Design review of a minibinder against archaeal methionine aminopeptidase

The target is an archaeal methionine aminopeptidase, an enzyme that removes the initiator methionine from new proteins.

Target sequence: MEDLEKWRKAGKIAREALEYGASLVKNGAKIREVCDKIDAKIIELGAKPAWPTQIGLDATAAHFTPENDDESVFKDNLVCLDVGAHVDGCIGDNALTIDLSGKYSDIIKASEEALKNAIKVLQVGTTLGEIGKTIQETIESFGLSPIRNLSGHGLSPWEIHDKPSIPNHDTNDTRKLEKDQIIAIEPFATNGAGLIYEADHGNIFSLIDVKPIRSPYAREILNYIGENYKNLPFTTRWLIKQFGPGKTNLAINEMMRNGMLHAYPPLVEKNKGMVAVFEKTILIGDKIEILT

Starting binder sequence: MKLSLGQFYGLHMKKLRRAFIESGKKGLGEAAYEVFKIFAEVLDEDSVNSAINLVQAYIKDRKEAEKIVRKAYRKAKKLVQ

The site consists mostly of loops, with a few strands alongside. The target's loops present basic side chains at Arg148, Lys163 and Arg175, mixed with polar and acidic ones such as Asn149, Thr171 and Asp173. Its strands contribute Ile196, Tyr197, Glu198 and His262.

The binder meets this surface mainly through its first and third helices. It has 81 residues, so any higher residue number belongs to the target. All structures and binding outcomes here are computed, and none has been measured. Each round modifies the baseline, the best binder so far.

Round 1 changes Lys2 to Gln and Ala57 to Asp. Lys2, in the opening loop, only grazes target Ile208, while Ala57 on helix 3 rests against Arg148 and hydrogen-bonds to it through the backbone. Predicted affinity following the pair turns out far lower. The variant cannot be placed reliably on the target, so no contacts explain the loss, but an acid offered to an arginine evidently does not guarantee a gain.

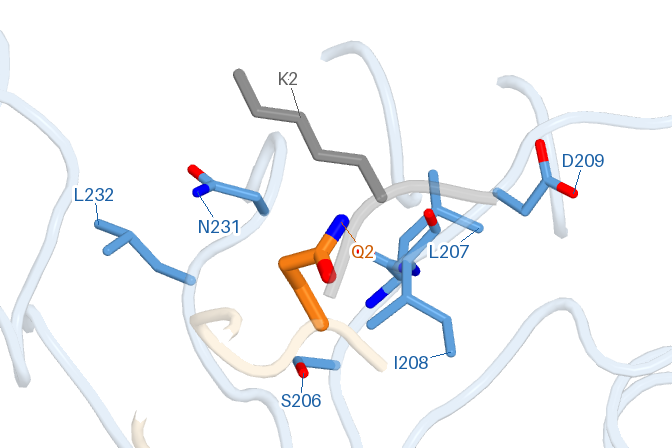
Lys2 to Gln, overlaid on the baseline pose, with the old side chain gray, the new one orange and target residues including Ile208 and Asp209 blue. Each close-up shows one of several predicted models, with close polar atoms joined by dashes; the text follows the consensus of the predictions, so the two can differ.

Round 2 makes Gln7 to Leu, Gly27 to Asp and Asp46 to Asn. Gln7 on helix 1 lies against target His262, Gly27 on helix 2 has no lasting contact, and Asp46 on helix 3 touches Lys163 and forms a salt bridge with Arg175. The set seems to hurt predicted binding badly, leaving no dependable pose. Neutralizing an acid between two basic residues is a plausible cause, though it is not tested alone.

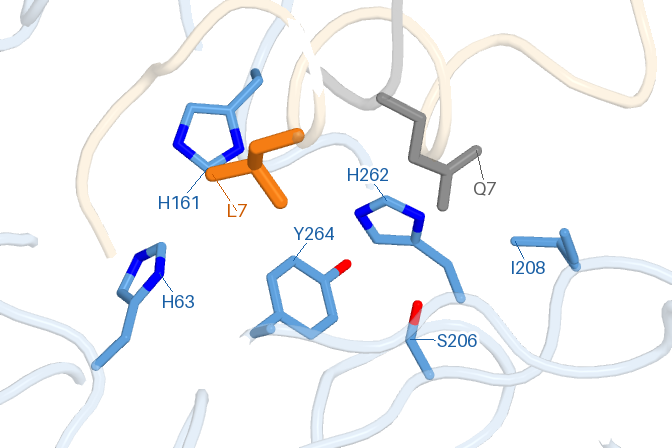
Gln7 to Leu, with target His161, Ile208 and His262.

Round 3 tries Met13 to Phe and Gln56 to Thr. Met13 on helix 1 contacts target Asn149 and Ile196, and Gln56 on helix 3 hydrogen-bonds to the backbone of Thr171. The call is that predicted binding is sharply down, with no trustworthy arrangement of the complex. A rigid ring may fit poorly where flexible methionine sat, or threonine may be too short to reach its partner.

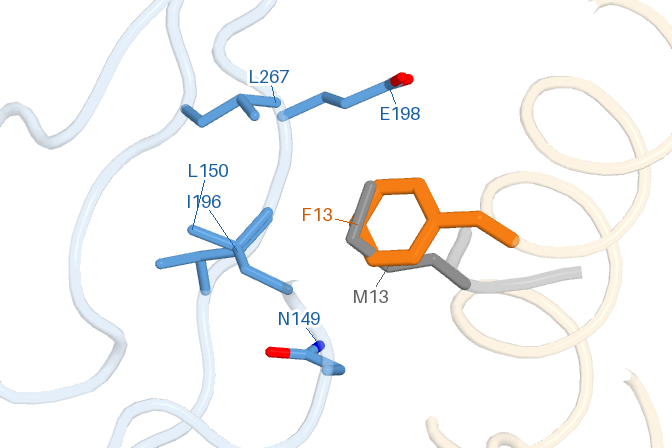
Met13 to Phe, with target Asn149, Leu150 and Ile196.

Round 4 combines Leu3 to Asn, Arg17 to Tyr and Ala57 to Glu. Leu3 in the opening loop brushes target Ile208, Arg17 on helix 1 lies against Tyr197, and Ala57 meets Arg148. Modelled affinity turns out much lower, and the binder's placement is uncertain. This second loss with an acid at position 57 casts suspicion on that choice, without clearing the other substitutions.

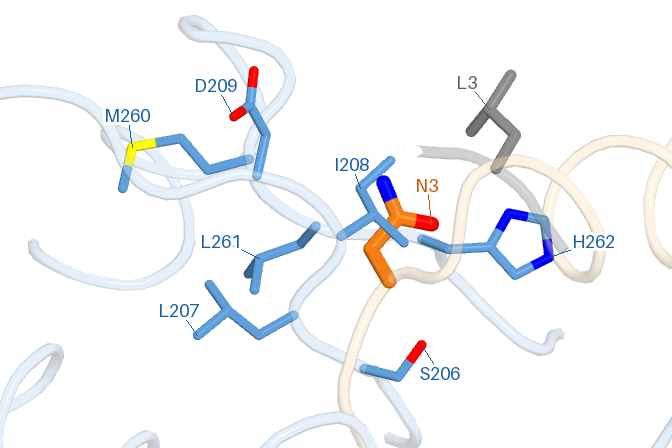
Leu3 to Asn, overlaid on the baseline pose, with target Ile208, Asp209 and His262.

Round 5 changes Leu54 to Ile and Tyr58 to Leu on helix 3, where the original residues touch target Asn149 and Leu195 respectively. The pair seems to hurt predicted binding severely, and no convincing pose emerges. The packing may depend on shape, since isoleucine branches closer to the backbone and leucine lacks tyrosine's ring and hydroxyl.

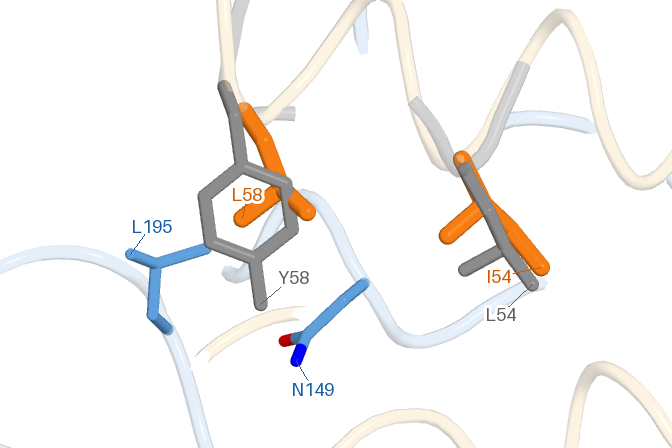
Leu54 to Ile and Tyr58 to Leu, overlaid on the baseline pose, with target Asn149 and Leu195.

Round 6 pairs Lys2 to Gln with Asp44 to Phe. Both are loop positions with marginal contacts, Lys2 to target Ile208 and Asp44 to Lys163. Predicted binding is far down, again without a reliable pose. Such light contacts do not explain so large a loss, although removing negative charge near Lys163 may contribute.

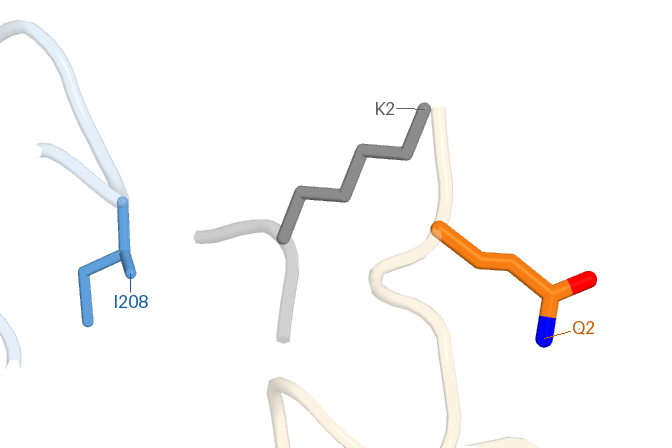
Lys2 to Gln, overlaid on the baseline pose, with target Ile208.

Round 7 makes Asn53 to Pro and Gln56 to Tyr. Asn53 hydrogen-bonds to target Thr171 and Asp173, and through its backbone to His169, while Gln56 also holds Thr171. Computed affinity turns out far lower, and the complex is poorly defined. Proline probably disturbs helix 3 as well as removing the amide's hydrogen bonds, and the bulky tyrosine may add to the damage.

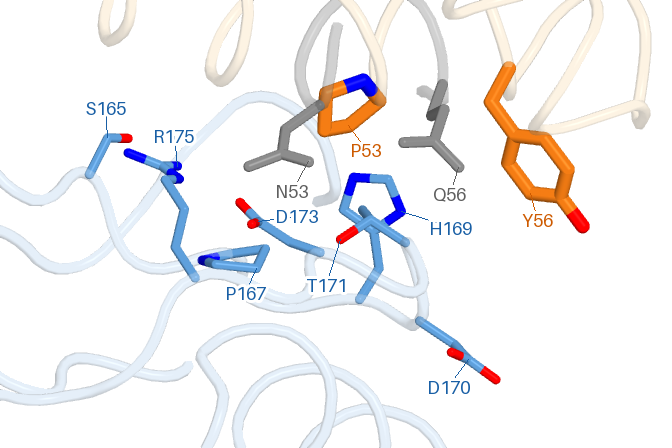
Asn53 to Pro and Gln56 to Tyr, overlaid on the baseline pose, with target His169, Thr171 and Asp173.

Round 8, still working from the starting design, changes Ser47 to Tyr and Ser50 to Asp on helix 3. Ser47 has no persistent contact, and Ser50 just reaches target Ser165 and Arg175. The pair seems to help predicted binding, and both substitutions enter the baseline. Asp50 forms a salt bridge with Arg175, and Asp46 gains one with Lys163. Tyr47 makes no steady contact at this stage, so better charge pairing is the likelier explanation, though the two are not separated.

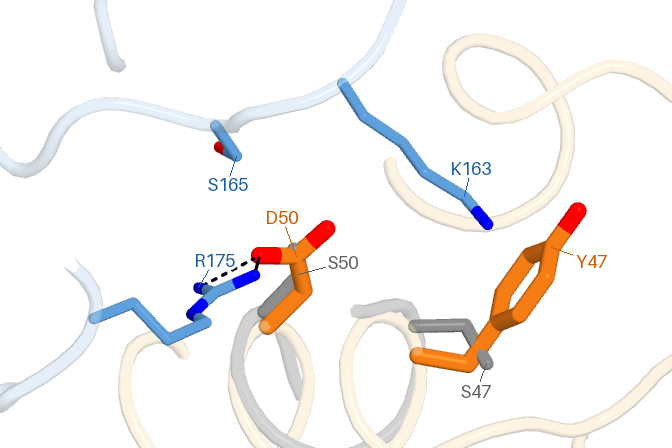
Ser50 to Asp and Ser47 to Tyr, with target Lys163, Ser165 and Arg175.

Round 9 tries Leu5 to Tyr and Lys60 to Met. Leu5 on helix 1 touches target Lys163, while Lys60, in the loop after helix 3, has no regular partner. Predicted binding is up, and both are carried forward. Tyr5 lies against Asp162 and Lys163 and hydrogen-bonds to Ser165, and Met60 settles against Arg148. Nearby, Gly6 gains a backbone hydrogen bond with His161 as Tyr9 lets go of Asn149. The gain may come from the broader ring, from replacing a positive charge near Arg148 with a nonpolar chain, or both.

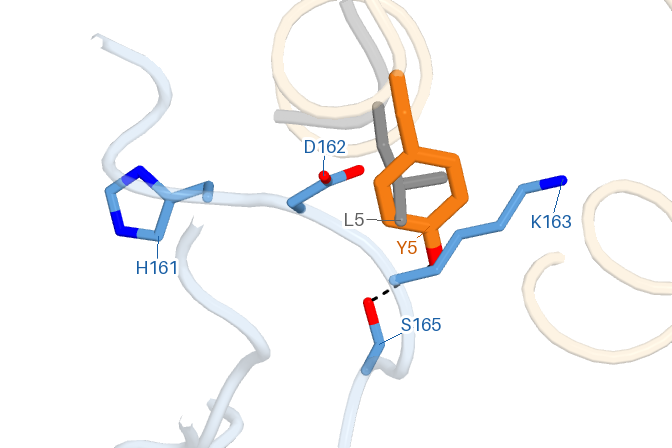
Leu5 to Tyr, with target Asp162, Lys163 and Ser165.

Round 10 combines Met13 to Val, Arg17 to Lys and Asn53 to Asp. Met13 now only skims target Asn149, Leu150 and Ile196. Arg17 touches Tyr197 and forms a salt bridge with Glu198, and Asn53 contacts Pro167 and Thr171 and hydrogen-bonds to Asp173. Predicted affinity turns out lower, so the baseline stands. Val13 remains marginal, and Lys17 trades the salt bridge for a bond to the Glu198 backbone. Asp53 pairs with Arg175 but sits close to Asp173, where repulsion may outweigh that benefit.

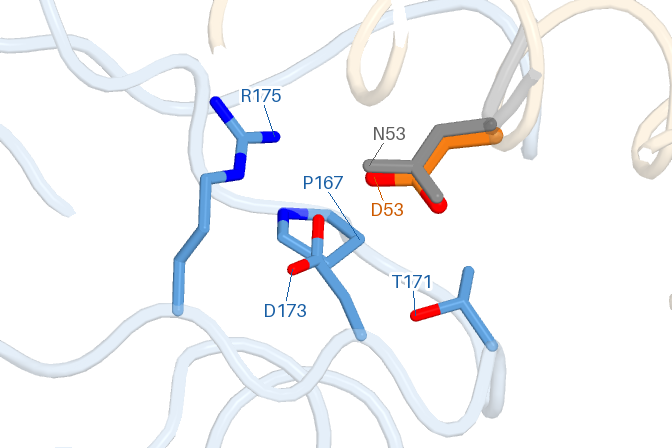
Asn53 to Asp, with target Thr171, Asp173 and Arg175.

Round 11 changes Lys14 to Arg and Met60 to Phe. Lys14 on helix 1 leans on target Glu198, and Met60 on Arg148. The pair seems not to matter for predicted binding and is not kept. Arg14 makes a salt bridge with Glu198 and Phe60 preserves the Arg148 contact, while Tyr5 loses its bond to Ser165. The gains and losses may simply cancel.

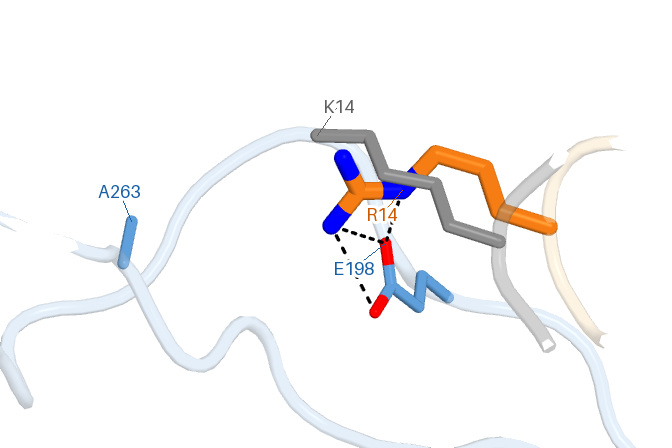
Lys14 to Arg, with target Glu198 and Ala263.

Round 12 makes Phe20 to Arg and Gln56 to Thr. Phe20 on helix 1 grazes target Tyr197, and Gln56 now touches His169 and Thr171 and bonds to the Asp170 backbone. The call is that predicted binding is about flat, and neither is retained. Arg20 has no stable contact and Thr56 scarcely reaches His169, while Tyr9 regains its bond to Asn149. The Gln56 contacts look dispensable here, which tentatively points to Phe13 as the trouble in round 3.

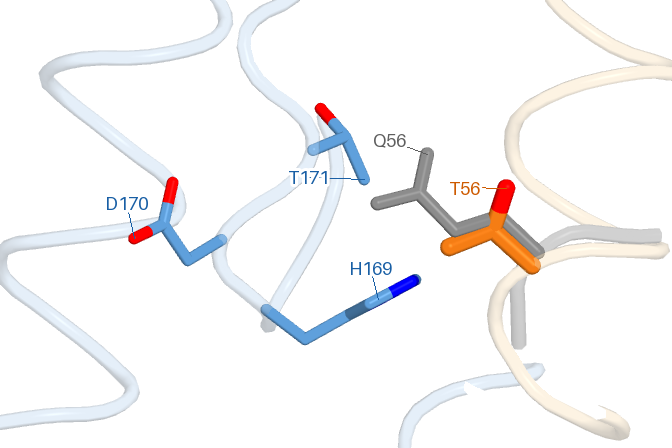
Gln56 to Thr, with target His169, Asp170 and Thr171.

Round 13 tries Asp50 to Ser and Ala57 to Gln. Asp50 pairs with target Arg175, despite lying near Asp173, and Ala57 fits against Arg148 and Asn149. The pair seems to hurt predicted binding greatly and is dropped. Ser50 gives up the salt bridge, Gln57 keeps both neighbors but loses the backbone bond to Arg148, and Asn53 slips off Pro167 and Thr171. Lost attraction and added bulk could each unsettle helix 3.

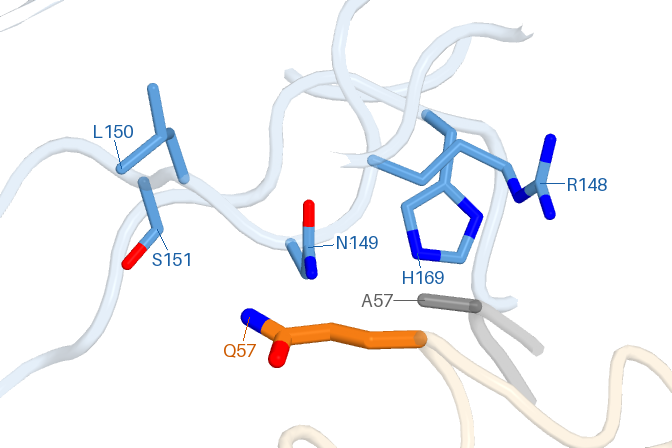
Ala57 to Gln, with target Arg148, Asn149 and His169.

Round 14 combines Met13 to Leu, Arg17 to Lys and Asn53 to Gln. In the baseline, Met13 makes only light contacts, Arg17 pairs with target Glu198, and Asn53 bonds to Asp173. Modelled affinity turns out essentially unchanged, and the baseline stays. Leu13 rests on Asn149 and Ile196, Lys17 again bonds to the Glu198 backbone, and Gln53 bonds to Thr171 and the Ser165 backbone. Since Lys17 is shared with round 10, that earlier loss more likely reflects Asp53 or Val13.

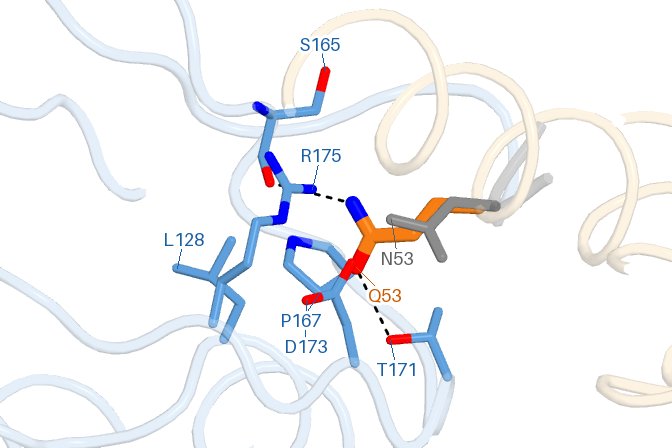
Asn53 to Gln, with target Ser165, Pro167, Thr171 and Asp173.

Round 15 changes Gly10 to Ala, Lys14 to Ser and Glu30 to Lys. Lys14 touches target Glu198, while Gly10 on helix 1 and Glu30 on helix 2 have no consistent contacts. The set seems to help predicted binding and becomes the baseline. Ala10 meets His262, Ser14 hydrogen-bonds to Glu198, and Arg18 gains a salt bridge with that same acid, although Tyr5, Gly6 and Tyr9 each lose a hydrogen bond. Alanine may steady the helix, and the short serine may make room for Arg18. Lys30 stays out of contact, but an indirect effect is possible.

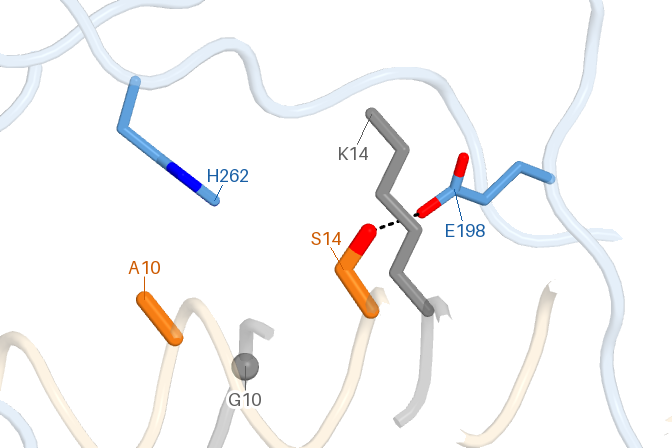
Lys14 to Ser and Gly10 to Ala, with target Glu198 and His262.

Round 16 makes Met1 to Phe and Ala57 to Val. Met1 brushes target Ile208 and Asp209, and Ala57 sits against Arg148 and His169. Predicted binding is down, and neither is adopted. Phe1 spreads over Leu207, Ile208, Asp209 and Asn231, while Val57 keeps the backbone bond to Arg148 and touches Asn149 instead of His169. Tyr9, Ala10 and Arg17 each lose a contact, suggesting that the added bulk shifts the binder's seating.

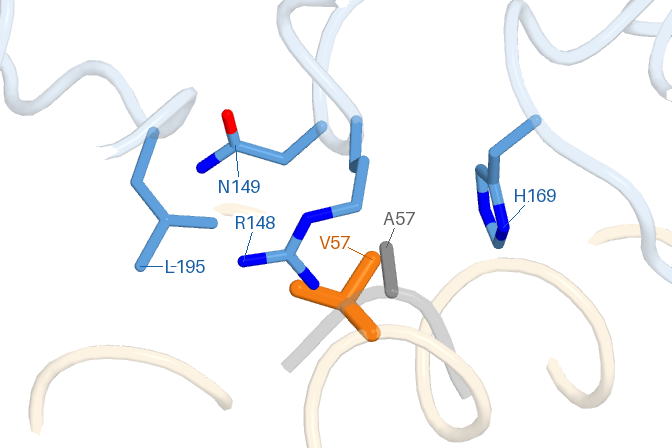
Ala57 to Val, with target Arg148, Asn149 and His169.

The best design overall comes from round 15 and is predicted to bind far better than the start, with a confidently modelled interface. It carries Leu5 to Tyr, Gly10 to Ala, Lys14 to Ser, Glu30 to Lys, Ser47 to Tyr, Ser50 to Asp and Lys60 to Met.

Final binder sequence: MKLSYGQFYALHMSKLRRAFIESGKKGLGKAAYEVFKIFAEVLDEDYVNDAINLVQAYIMDRKEAEKIVRKAYRKAKKLVQ

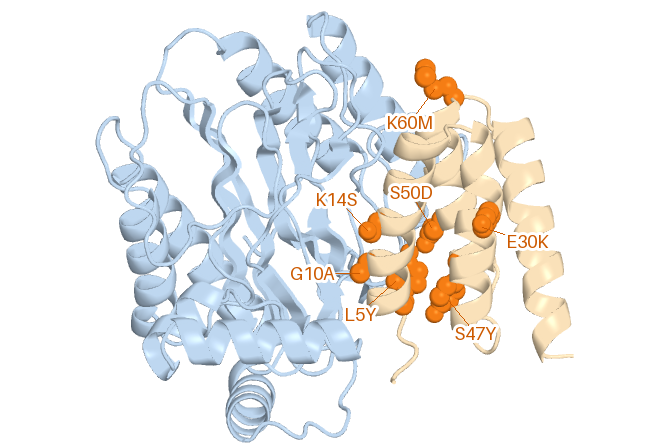
The final complex, with the target pale blue, the binder pale orange and side chains that differ from the start as orange spheres.

The predictions favor a binder that matches two oppositely charged patches, with the caveat that no substitution is tested alone. Acids at binder positions 44, 46 and 50 engage the target's Lys163 and Arg175, and tyrosines at 5 and 47 also lie against Lys163. On helix 1, arginines at 17 and 18 and a small polar residue at 14 surround target Glu198, with alanine at 10 against His262. Elsewhere, the models favor a neutral amide at 53, methionine or leucine at 13, Leu54 and Tyr58 left in place, and alanine at 57 with a nonpolar residue at 60 against target Arg148.

The same predictions argue against enlarging position 57, since every replacement tried there belongs to a poorer design. They also discourage removing the acids that face Lys163 and Arg175, placing proline or an acid at 53, and putting phenylalanine or valine at 13.